Mutations in an antibody Fv modelled against a GreA/GreB C-terminal domain protein

Target sequence: MKGEANQVLLSEEDHRLLTALTENVSAQGNQQEMTLSYEISRAKVLPNDKMPSGAVRLNSQVKVKDLDSNREMQITIVLPQFADVKQNKISVLTPMGSALIGLSEGNKIAWKMPAGIRNLEVLEVTYLGE

Starting design: VH: EVKLLESGPGLVQPSQTLSLTCTVSGFSLTDYVVSWVRQPPGKGLEWIAAIWDDGLIFYNSALKSRLSINRDTSKSQVFLKMNSLQTEDTAIYFCTRSDDDSPFYYWGPGTMVTVSS VL: DIQMTQSPPSLSASLGDKVTITCQASQDSSSFVAWYQQKPGKAPRQLIRYTDTLLLGTPSRFSGSGSGRDFSFSISNVASEDIASYYCLQSGTDVTFGAGTKLEIK

Structure prediction before any mutation:
Amino acid sequence: MKGEANQVLLSEEDHRLLTALTENVSAQGNQQEMTLSYEISRAKVLPNDKMPSGAVRLNSQVKVKDLDSNREMQITIVLPQFADVKQNKISVLTPMGSALIGLSEGNKIAWKMPAGIRNLEVLEVTYLGE
Amino acid sequence: EVKLLESGPGLVQPSQTLSLTCTVSGFSLTDYVVSWVRQPPGKGLEWIAAIWDDGLIFYNSALKSRLSINRDTSKSQVFLKMNSLQTEDTAIYFCTRSDDDSPFYYWGPGTMVTVSS
Amino acid sequence: DIQMTQSPPSLSASLGDKVTITCQASQDSSSFVAWYQQKPGKAPRQLIRYTDTLLLGTPSRFSGSGSGRDFSFSISNVASEDIASYYCLQSGTDVTFGAGTKLEIK
Repeated sequence: MKGEANQVLLSEEDHRLLTALTENVSAQGNQQEMTLSYEISRAKVLPNDKMPSGAVRLNSQVKVKDLDSNREMQITIVLPQFADVKQNKISVLTPMGSALIGLSEGNKIAWKMPAGIRNLEVLEVTYLGE
Repeated sequence: EVKLLESGPGLVQPSQTLSLTCTVSGFSLTDYVVSWVRQPPGKGLEWIAAIWDDGLIFYNSALKSRLSINRDTSKSQVFLKMNSLQTEDTAIYFCTRSDDDSPFYYWGPGTMVTVSS
Repeated sequence: DIQMTQSPPSLSASLGDKVTITCQASQDSSSFVAWYQQKPGKAPRQLIRYTDTLLLGTPSRFSGSGSGRDFSFSISNVASEDIASYYCLQSGTDVTFGAGTKLEIK
């Protein structure tokens, strides 16, 4: 999903929160939760204070470029209870949120969506705090 | 030449399960995503489900609890099941394939499904 | 889910007119908007992708524009073969069609 060349980095706190969020995923549960569970299991976990500034974390504002259309968007990745579509706060459980969590500035991914592939690049990450 | 062809039961009763087949040719299911889209008579288009080349599945969230999409890549067939049918599920059902950068580019002619007692 | 509010629901035009159809997304769709033409009894045909990019074979009298939440589709010099229903599609985060616009020639 995120390509094997991309290292997934999670803070200790994000690893704990995401693990708890996905711990009851069934075989017929949310497919994005199953994919996210895999990404969590392979992630490199760092202490919160050692996280690189360009890493996508929960409560990070992310500027993303679609490499096929050259168009940009800005979204904030949050836990499901803080999702607010009108403020561009998207749940980490959505396809886009799951695709981006744990990536870093400069990472490129090819992410499958219902209507096609989106080739995306993480341009800027602003961590807004816990 | 890329072709998609839907087949289904035509008339079904409420509460029954709809089973649809999309038979494709001119491409391999292991290379492209195929979707189902429906259109109630006189109304607009509604995306239902998609299945990717590697088997990744997406469902319309409003319908997800009633849907199952599968495929048999060796027979070039994609299957859609929808349980607990209601009269509101009466529609033409299309299968469609996205092109590399164009969503829902190739379409079958559709198959009419009428849900009536 | 993103909602797409398409207007008007129907149009009546004379040959040679310019017509414009709009779609408004309930949130920023990142310009992943396509436009489809559907003639009676036929499957939809894609005319435009990425808001404003005409597909090969789409006549140049068709055009699209927009950004953010507001998108427009226009036909200049309407011809009799343009009798159809037209749909917008948003595919940026999920998949949502507009309700459609039926074009008739008077």

The target is a Cytophagales protein containing a transcription elongation factor GreA/GreB C-terminal domain. In the starting design, the heavy chain gathers around the target segment from Lys112 to Ile117, while the light chain reaches Asp66, Ser69, Arg71, Val85 and Arg118. All structures and binding outcomes here come from computational prediction, and none has been tested in an assay.

Antibody residues carry H: or L: for the heavy or light chain, and target residues have no prefix. Numbering is sequential along each chain. Each trial is made on, and compared with, the best design so far, called the working design.

Trial 1. The mutations are L:serine 31 to phenylalanine and L:threonine 93 to glutamate. The serine, in CDR-L1, only grazes Arg71, and the threonine, in CDR-L3, grazes Met113 and Arg118. The pair is predicted to stabilize the complex greatly and enters the working design. L:Phe31 spreads over Val64, Asp66, Arg71, Glu72, Met73, Met96, Arg118 and Leu120, while L:Glu93 meets Pro95. Burying this partly hydrophobic surface is a likely benefit, although neither mutation is tested alone.

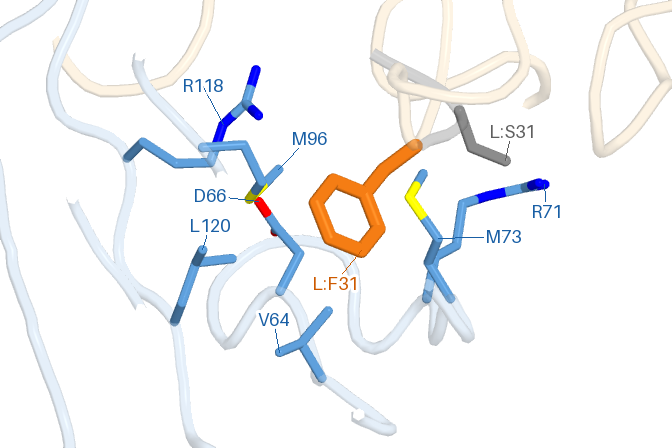
L:serine 31 to phenylalanine near Asp66, Arg71, Met73 and Met96, with the old side chain overlaid in gray on the new pose, the new one in orange and target residues in blue. Dashes in these pictures mark polar contacts in a single prediction; the text follows the consensus of the predictions, so the two can differ.

Trial 2. H:isoleucine 57 to valine is paired with L:serine 91 to arginine. The isoleucine brushes Gln31, and the serine's backbone hydrogen-bonds to Arg118. These mutations are expected to hurt badly and are dropped. H:Val57 has no lasting contact, L:Arg91 bonds to the Ile117 backbone instead, and L:Phe31 leaves Asp66, Arg71 and Glu72. A long, positively charged side chain may fit poorly so near Arg118.

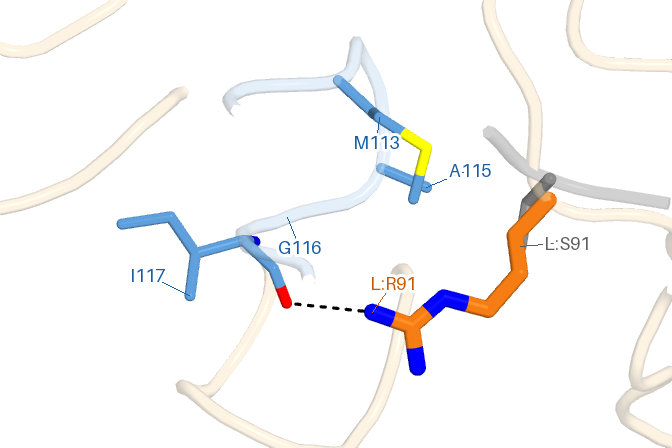
L:serine 91 to arginine, with Met113, Ala115, Gly116 and Ile117.

Trial 3. This trial combines H:tryptophan 52 to aspartate with L:serine 30 to phenylalanine. The CDR-H2 tryptophan covers Lys112, Met113, Gly116 and Ile117 and hydrogen-bonds to the Met113 backbone, whereas the serine just reaches Met73. The combination is predicted to destabilize the complex and is not kept. The pose shifts, with H:Asp52 only skimming Lys112 and L:Phe30 lying against Asp66 and Met73. Losing the broad indole surface probably outweighs anything the new ring adds.

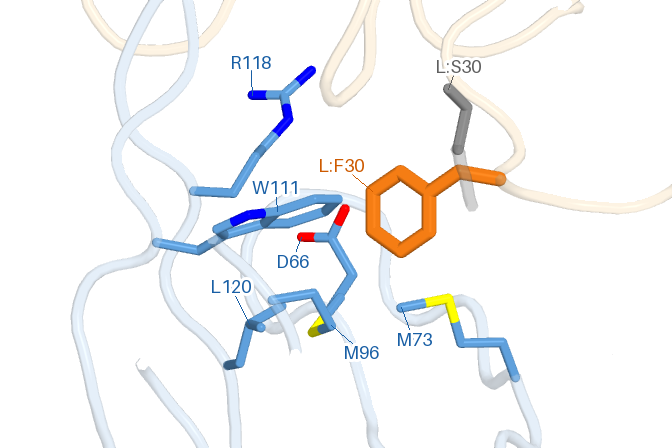
L:serine 30 to phenylalanine, with Asp66, Met73, Met96 and Arg118.

Trial 4. H:phenylalanine 58 to tryptophan alters a ring resting on Lys112, Met113 and Pro114, and L:aspartate 28 to tyrosine alters a neighbor of Asn88. Predicted stability is essentially unchanged, so the working design stands. Both new rings keep the old partners. H:Trp58 adds a hydrogen bond to the Lys112 backbone, but L:Gln27 loses Val85, and the effects may offset each other.

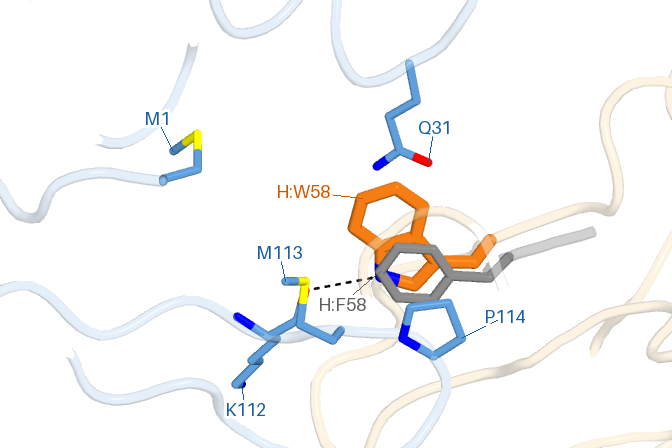
H:phenylalanine 58 to tryptophan, with Lys112, Met113 and Pro114.

Trial 5. The mutations are L:phenylalanine 32 to tyrosine and L:glycine 92 to phenylalanine. The old ring contacts Ser69, and the glycine lies loosely by Met113, Pro114 and Arg118. The pair is expected to help and is carried forward. L:Tyr32 hydrogen-bonds to Asp66 and lies against Met73 and Arg118. L:Phe92 covers Met96, and its backbone bonds to Arg118. L:Phe31 gives up Val64, Glu72 and Leu120, while L:Tyr50 and L:Thr53 gain bonds to Arg71. Both the hydroxyl facing a carboxylate and the ring facing a methionine plausibly contribute.

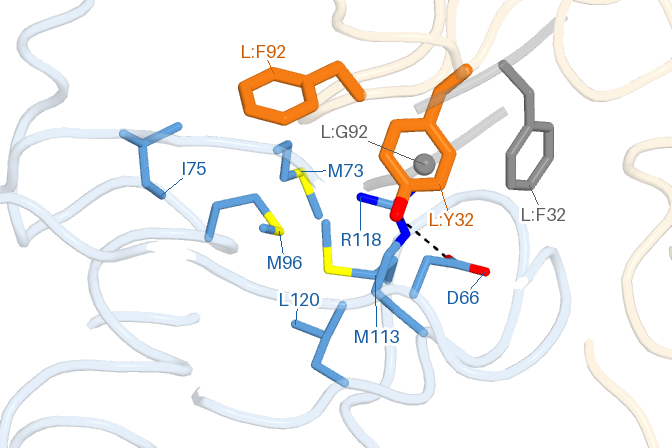
L:phenylalanine 32 to tyrosine and L:glycine 92 to phenylalanine, with Asp66, Met73, Met96 and Arg118.

Trial 6. L:phenylalanine 31 to histidine accompanies L:phenylalanine 92 to tyrosine. The first ring sits against Asp66 and Arg71, the second against Met96. A large destabilization is predicted, and both mutations are discarded. L:His31 keeps Arg71 but trades Asp66 for a hydrogen bond to Ser69, and L:Tyr92 adds Met73. H:Trp52 loses its packing with Met113, and H:Phe104 leaves Ala115. More polar rings may suit these positions less well and unsettle the heavy chain.

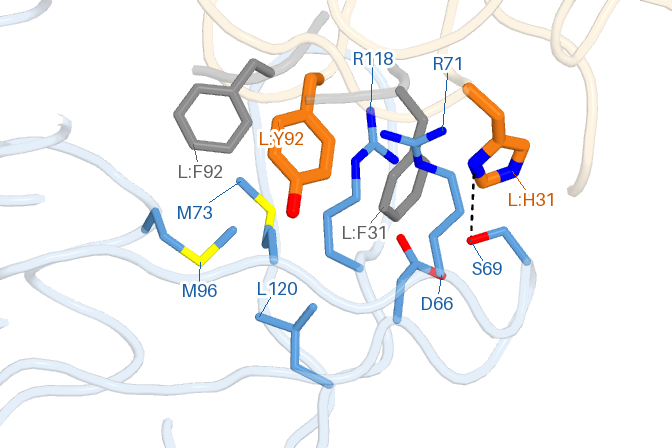
L:phenylalanine 31 to histidine and L:phenylalanine 92 to tyrosine, with Asp66, Ser69, Arg71, Met73 and Met96.

Trial 7. H:tryptophan 52 to asparagine and H:leucine 56 to isoleucine both fall in CDR-H2, where the tryptophan spans the Lys112 segment and the leucine leans on Lys112 itself. They are expected to hurt and are set aside. H:Asn52 makes only glancing contact with Lys112, and H:Ile56 has no steady partner. As in trial 3, a small polar residue seems unable to replace the indole's surface and backbone hydrogen bond.

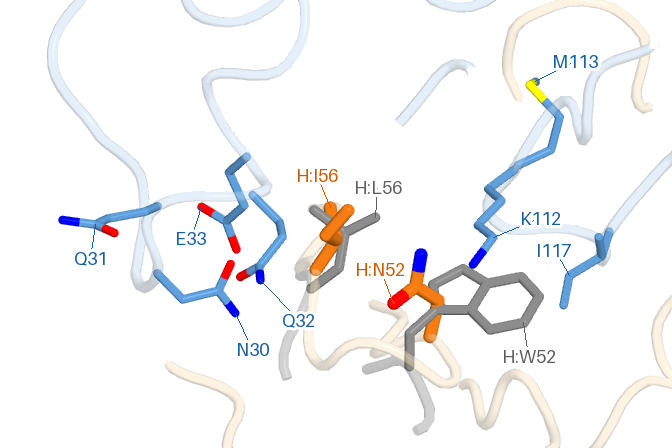
H:tryptophan 52 to asparagine and H:leucine 56 to isoleucine, with Gln31, Lys112, Met113 and Ile117.

Trial 8. H:serine 98 to lysine is tried with L:threonine 51 to valine. The CDR-H3 serine hydrogen-bonds to the Ala115 backbone, and the threonine scarcely meets Arg71. No clear change in stability is predicted, and neither is adopted. H:Lys98 exchanges the bond for contact with Gly116, while L:Val51 stays marginal. The serine's bond thus appears replaceable.

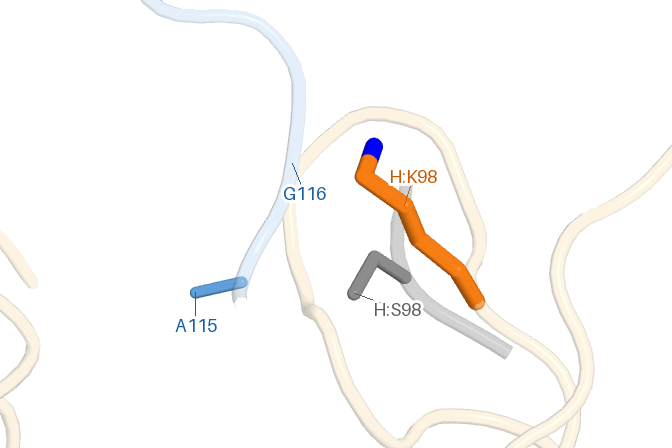
H:serine 98 to lysine, with Ala115 and Gly116.

Trial 9. The mutations are H:leucine 56 to aspartate, beside Lys112, and L:tyrosine 50 to glutamate, in CDR-L2. The tyrosine rests on Ser69 and bonds to Arg71 through its backbone. The pair is predicted to destabilize the complex, leaving the working design in place. H:Asp56 forms a salt bridge with Lys112, but H:Asp53 loses its own. L:Glu50 pairs with Arg71 and bonds to Ser69, yet comes close to the like-charged Asp66. Repulsion and lost nonpolar contact may outweigh the new ion pairs.

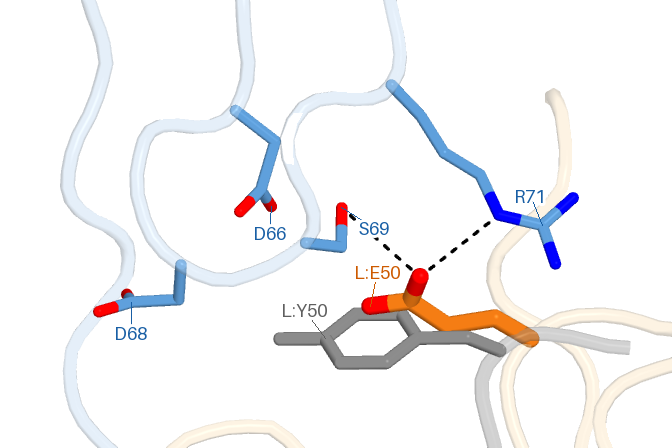
L:tyrosine 50 to glutamate, with Asp66, Asp68, Ser69 and Arg71.

Trial 10. H:serine 35 to aspartate replaces a residue at the fringe of Pro114, and H:serine 98 to aspartate replaces the one bonded to Ala115. The pair is expected neither to help nor to hurt, and is not retained. Both aspartates touch the target only lightly, and L:Val95 loses Pro114 and Ala115. This uncharged loop offers the carboxylates no positive partner, and the bond from H:Ser98 again seems dispensable.

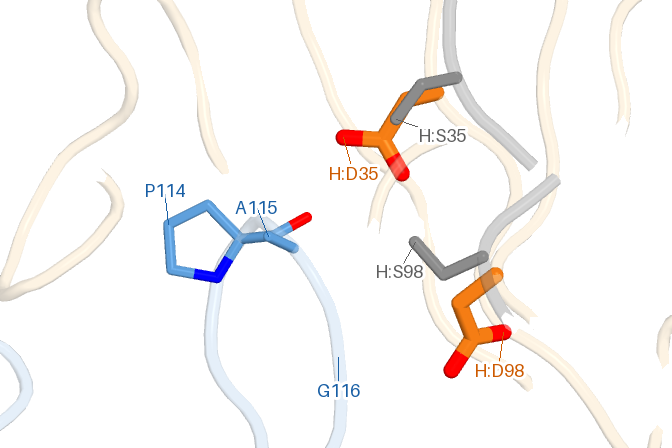
H:serine 35 to aspartate and H:serine 98 to aspartate, with Pro114, Ala115 and Gly116.

Trial 11. L:glutamine 27 to leucine is combined with L:serine 91 to isoleucine. The glutamine contacts Val85, and the serine makes its backbone bond to Arg118. Predicted stability stays about level, and the working design is unchanged. L:Leu27 reaches Val85 and Asn88. L:Ile91 meets Ala115 and, unlike the arginine of trial 2, preserves the Arg118 bond. L:Val95 loses Pro114 and Ala115, so packing may simply be redistributed.

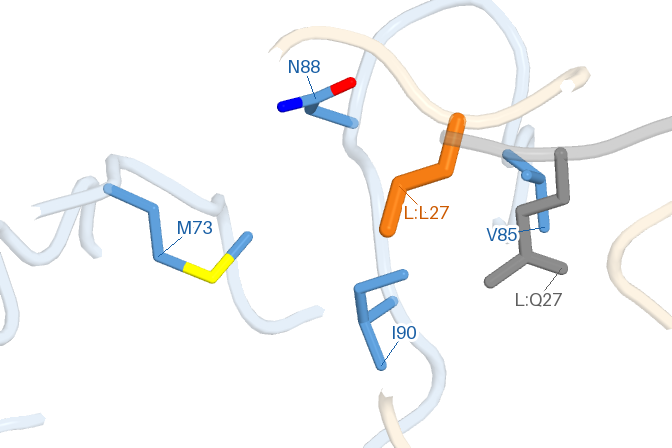
L:glutamine 27 to leucine, with Met73, Val85, Asn88 and Ile90.

Trial 12. L:phenylalanine 31 to glutamate and L:tyrosine 32 to tryptophan alter adjacent rings that both touch Asp66. The first also contacts Arg71, the second Met73 and Arg118. The complex is predicted to be strongly destabilized, and the pair is dropped. L:Glu31 hardly engages Arg71. L:Trp32 still bonds to Asp66 and touches Arg118, but exchanges Met73 for Asp68. A carboxylate probably substitutes poorly for a ring among the acidic Asp66, Asp68 and Glu72.

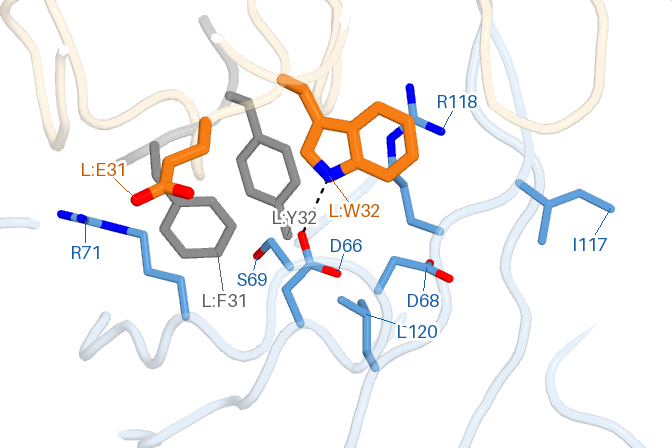
L:phenylalanine 31 to glutamate and L:tyrosine 32 to tryptophan, with Asp66, Asp68, Arg71 and Arg118.

Trial 13. L:phenylalanine 31 to leucine and L:phenylalanine 92 to tryptophan replace the rings against Asp66 and Arg71 and against Met96, respectively. They are expected to hurt and are not kept. L:Leu31 touches Ser69 and Arg71, while L:Trp92 extends over Asp66, Met73, Met96, Arg118 and Leu120. However, H:Trp52 loses its packing with Met113, and H:Asp54 with Lys112. The wider light-chain contact may come at the heavy chain's expense.

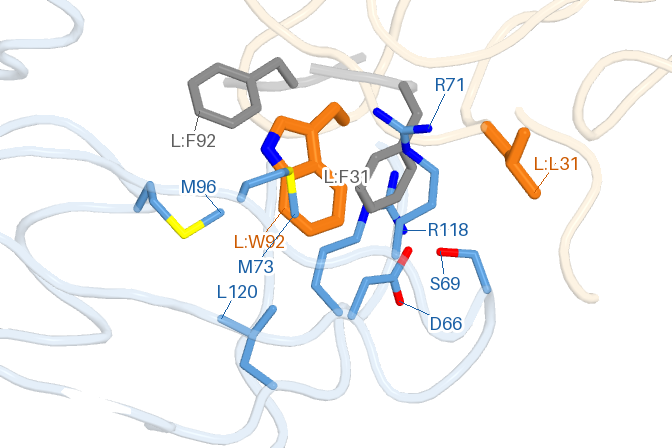
L:phenylalanine 31 to leucine and L:phenylalanine 92 to tryptophan, with Asp66, Arg71, Met73, Met96 and Leu120.

Trial 14. H:isoleucine 57 to valine, at the edge of Gln31, returns alongside L:tyrosine 32 to alanine. The tyrosine bonds to Asp66 and contacts Met73 and Arg118. Destabilization is predicted, so the working design stands. H:Val57 again finds no stable partner, and L:Ala32 merely brushes Ser69 and Arg71. L:Tyr50 and L:Thr53 also lose their bonds to Arg71. Removing the tyrosine's ring and hydroxyl is the likelier cause, since the isoleucine had little contact to lose.

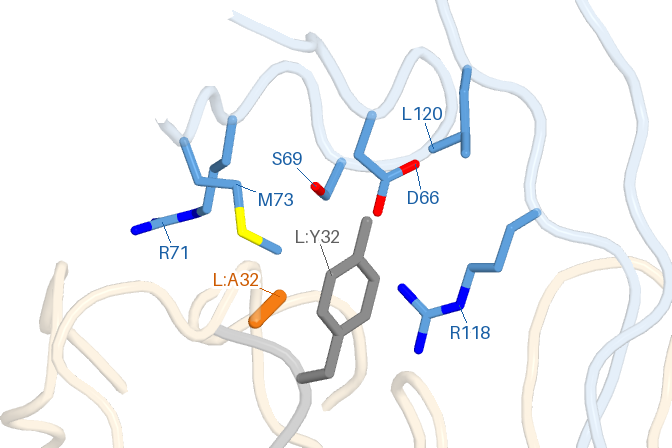
L:tyrosine 32 to alanine, with Asp66, Ser69, Arg71, Met73 and Arg118.

Trial 15. The mutations are H:leucine 56 to glutamine and L:phenylalanine 31 to tryptophan, where the old residues contact Lys112 and the Asp66 and Arg71 pair, respectively. They are expected to hurt and are discarded. H:Gln56 moves from Lys112 to Gln31. L:Trp31 keeps the old contacts, adds Glu72 and Met73, and hydrogen-bonds to Ser69, while L:Thr53 loses its bond to Arg71. The contacts do not clearly explain this outcome.

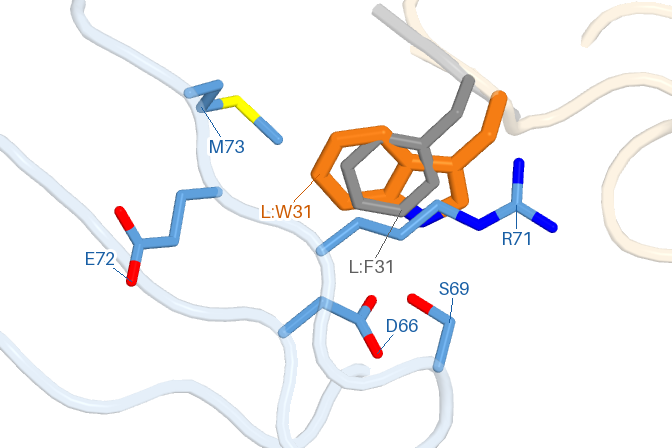
L:phenylalanine 31 to tryptophan, with Asp66, Ser69, Arg71, Glu72 and Met73.

Trial 16. L:phenylalanine 31 to glutamine and L:tyrosine 50 to methionine remove the rings lying by Asp66, Ser69 and Arg71. The pair is predicted to destabilize the complex and is not adopted. L:Gln31 retains only Arg71, and L:Met50 keeps Ser69 without the backbone bond to Arg71. L:Tyr32 loses Met73, and H:Trp52 loses its packing with Met113. Flexible side chains may support this surface less well than flat rings.

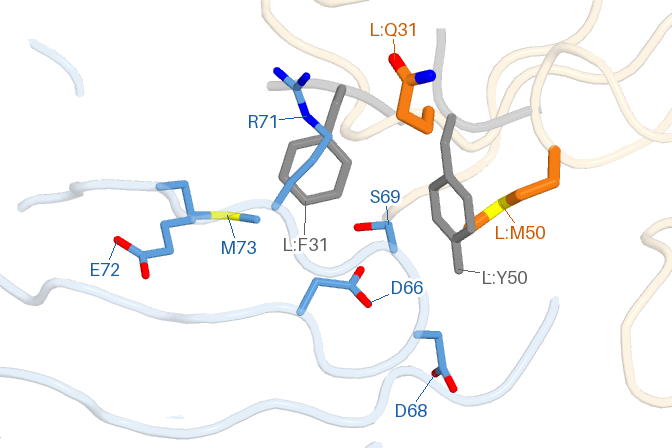
L:phenylalanine 31 to glutamine and L:tyrosine 50 to methionine, with Asp66, Ser69 and Arg71.

Trial 17. H:phenylalanine 58 to tyrosine is paired with L:serine 30 to phenylalanine. The old ring rests on Lys112, Met113 and Pro114, and the serine just reaches Met73. The mutations are predicted to stabilize the complex and join the working design. H:Tyr58 keeps its packing and adds hydrogen bonds to Gln32 and the Lys112 backbone. L:Phe30 covers Met73, Ile75 and Asn88, and L:Asp28 gains a bond to Asn88. Either mutation could account for the gain, and the result supports tracing the loss in trial 3 to the missing H:Trp52.

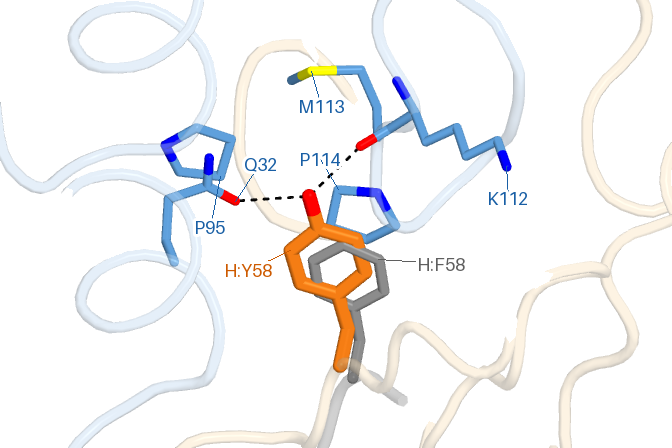
H:phenylalanine 58 to tyrosine, with Gln32, Lys112, Met113 and Pro114.

The design from trial 17 is the best overall and is predicted to form a far more stable complex than the starting design. It carries H:Tyr58, L:Phe30, L:Phe31, L:Tyr32, L:Phe92 and L:Glu93, and its interface is modelled with confidence.

Final design: VH: EVKLLESGPGLVQPSQTLSLTCTVSGFSLTDYVVSWVRQPPGKGLEWIAAIWDDGLIYYNSALKSRLSINRDTSKSQVFLKMNSLQTEDTAIYFCTRSDDDSPFYYWGPGTMVTVSS VL: DIQMTQSPPSLSASLGDKVTITCQASQDSFFYVAWYQQKPGKAPRQLIRYTDTLLLGTPSRFSGSGSGRDFSFSISNVASEDIASYYCLQSFEDVTFGAGTKLEIK

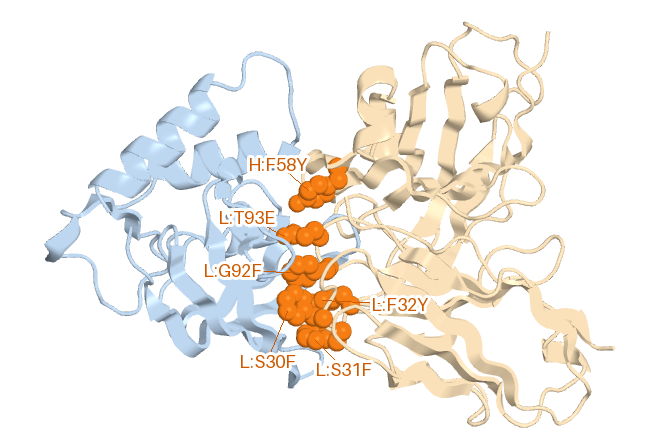
The whole final complex, with the target in pale blue, the binder in pale orange and side chains that differ from the start as orange spheres.

For this target, the predictions favor aromatic coverage of two neighboring surfaces, although paired mutations leave individual contributions uncertain. Along the segment from Lys112 to Ile117, they favor a broad indole at H:Trp52 and a ring with a hydrogen-bonding hydroxyl at H:Tyr58. Lys112 is held by the nonpolar H:Leu56 and the acidic H:Asp53 and H:Asp54.

Across Asp66, Arg71, Met73, Ile75 and Met96, the predictions favor nonpolar rings at L:Phe30, L:Phe31 and L:Phe92, with L:Tyr32 bonding to Asp66 and L:Tyr50 beside Ser69. L:Glu93 adds bonds to Thr94 and the Met96 backbone, and the backbones of L:Ser91 and L:Phe92 hold Arg118. L:Phe31 appears especially particular, since every trial replacing it, even with leucine or tryptophan, is predicted to hurt. H:Ser98, by contrast, appears tolerant.

The predictions disfavor small polar replacements for H:Trp52, loss of the L:Tyr32 ring, new carboxylates near Asp66 and arginine in place of L:Ser91. They also argue against larger rings or extra salt bridges that displace contacts already in place.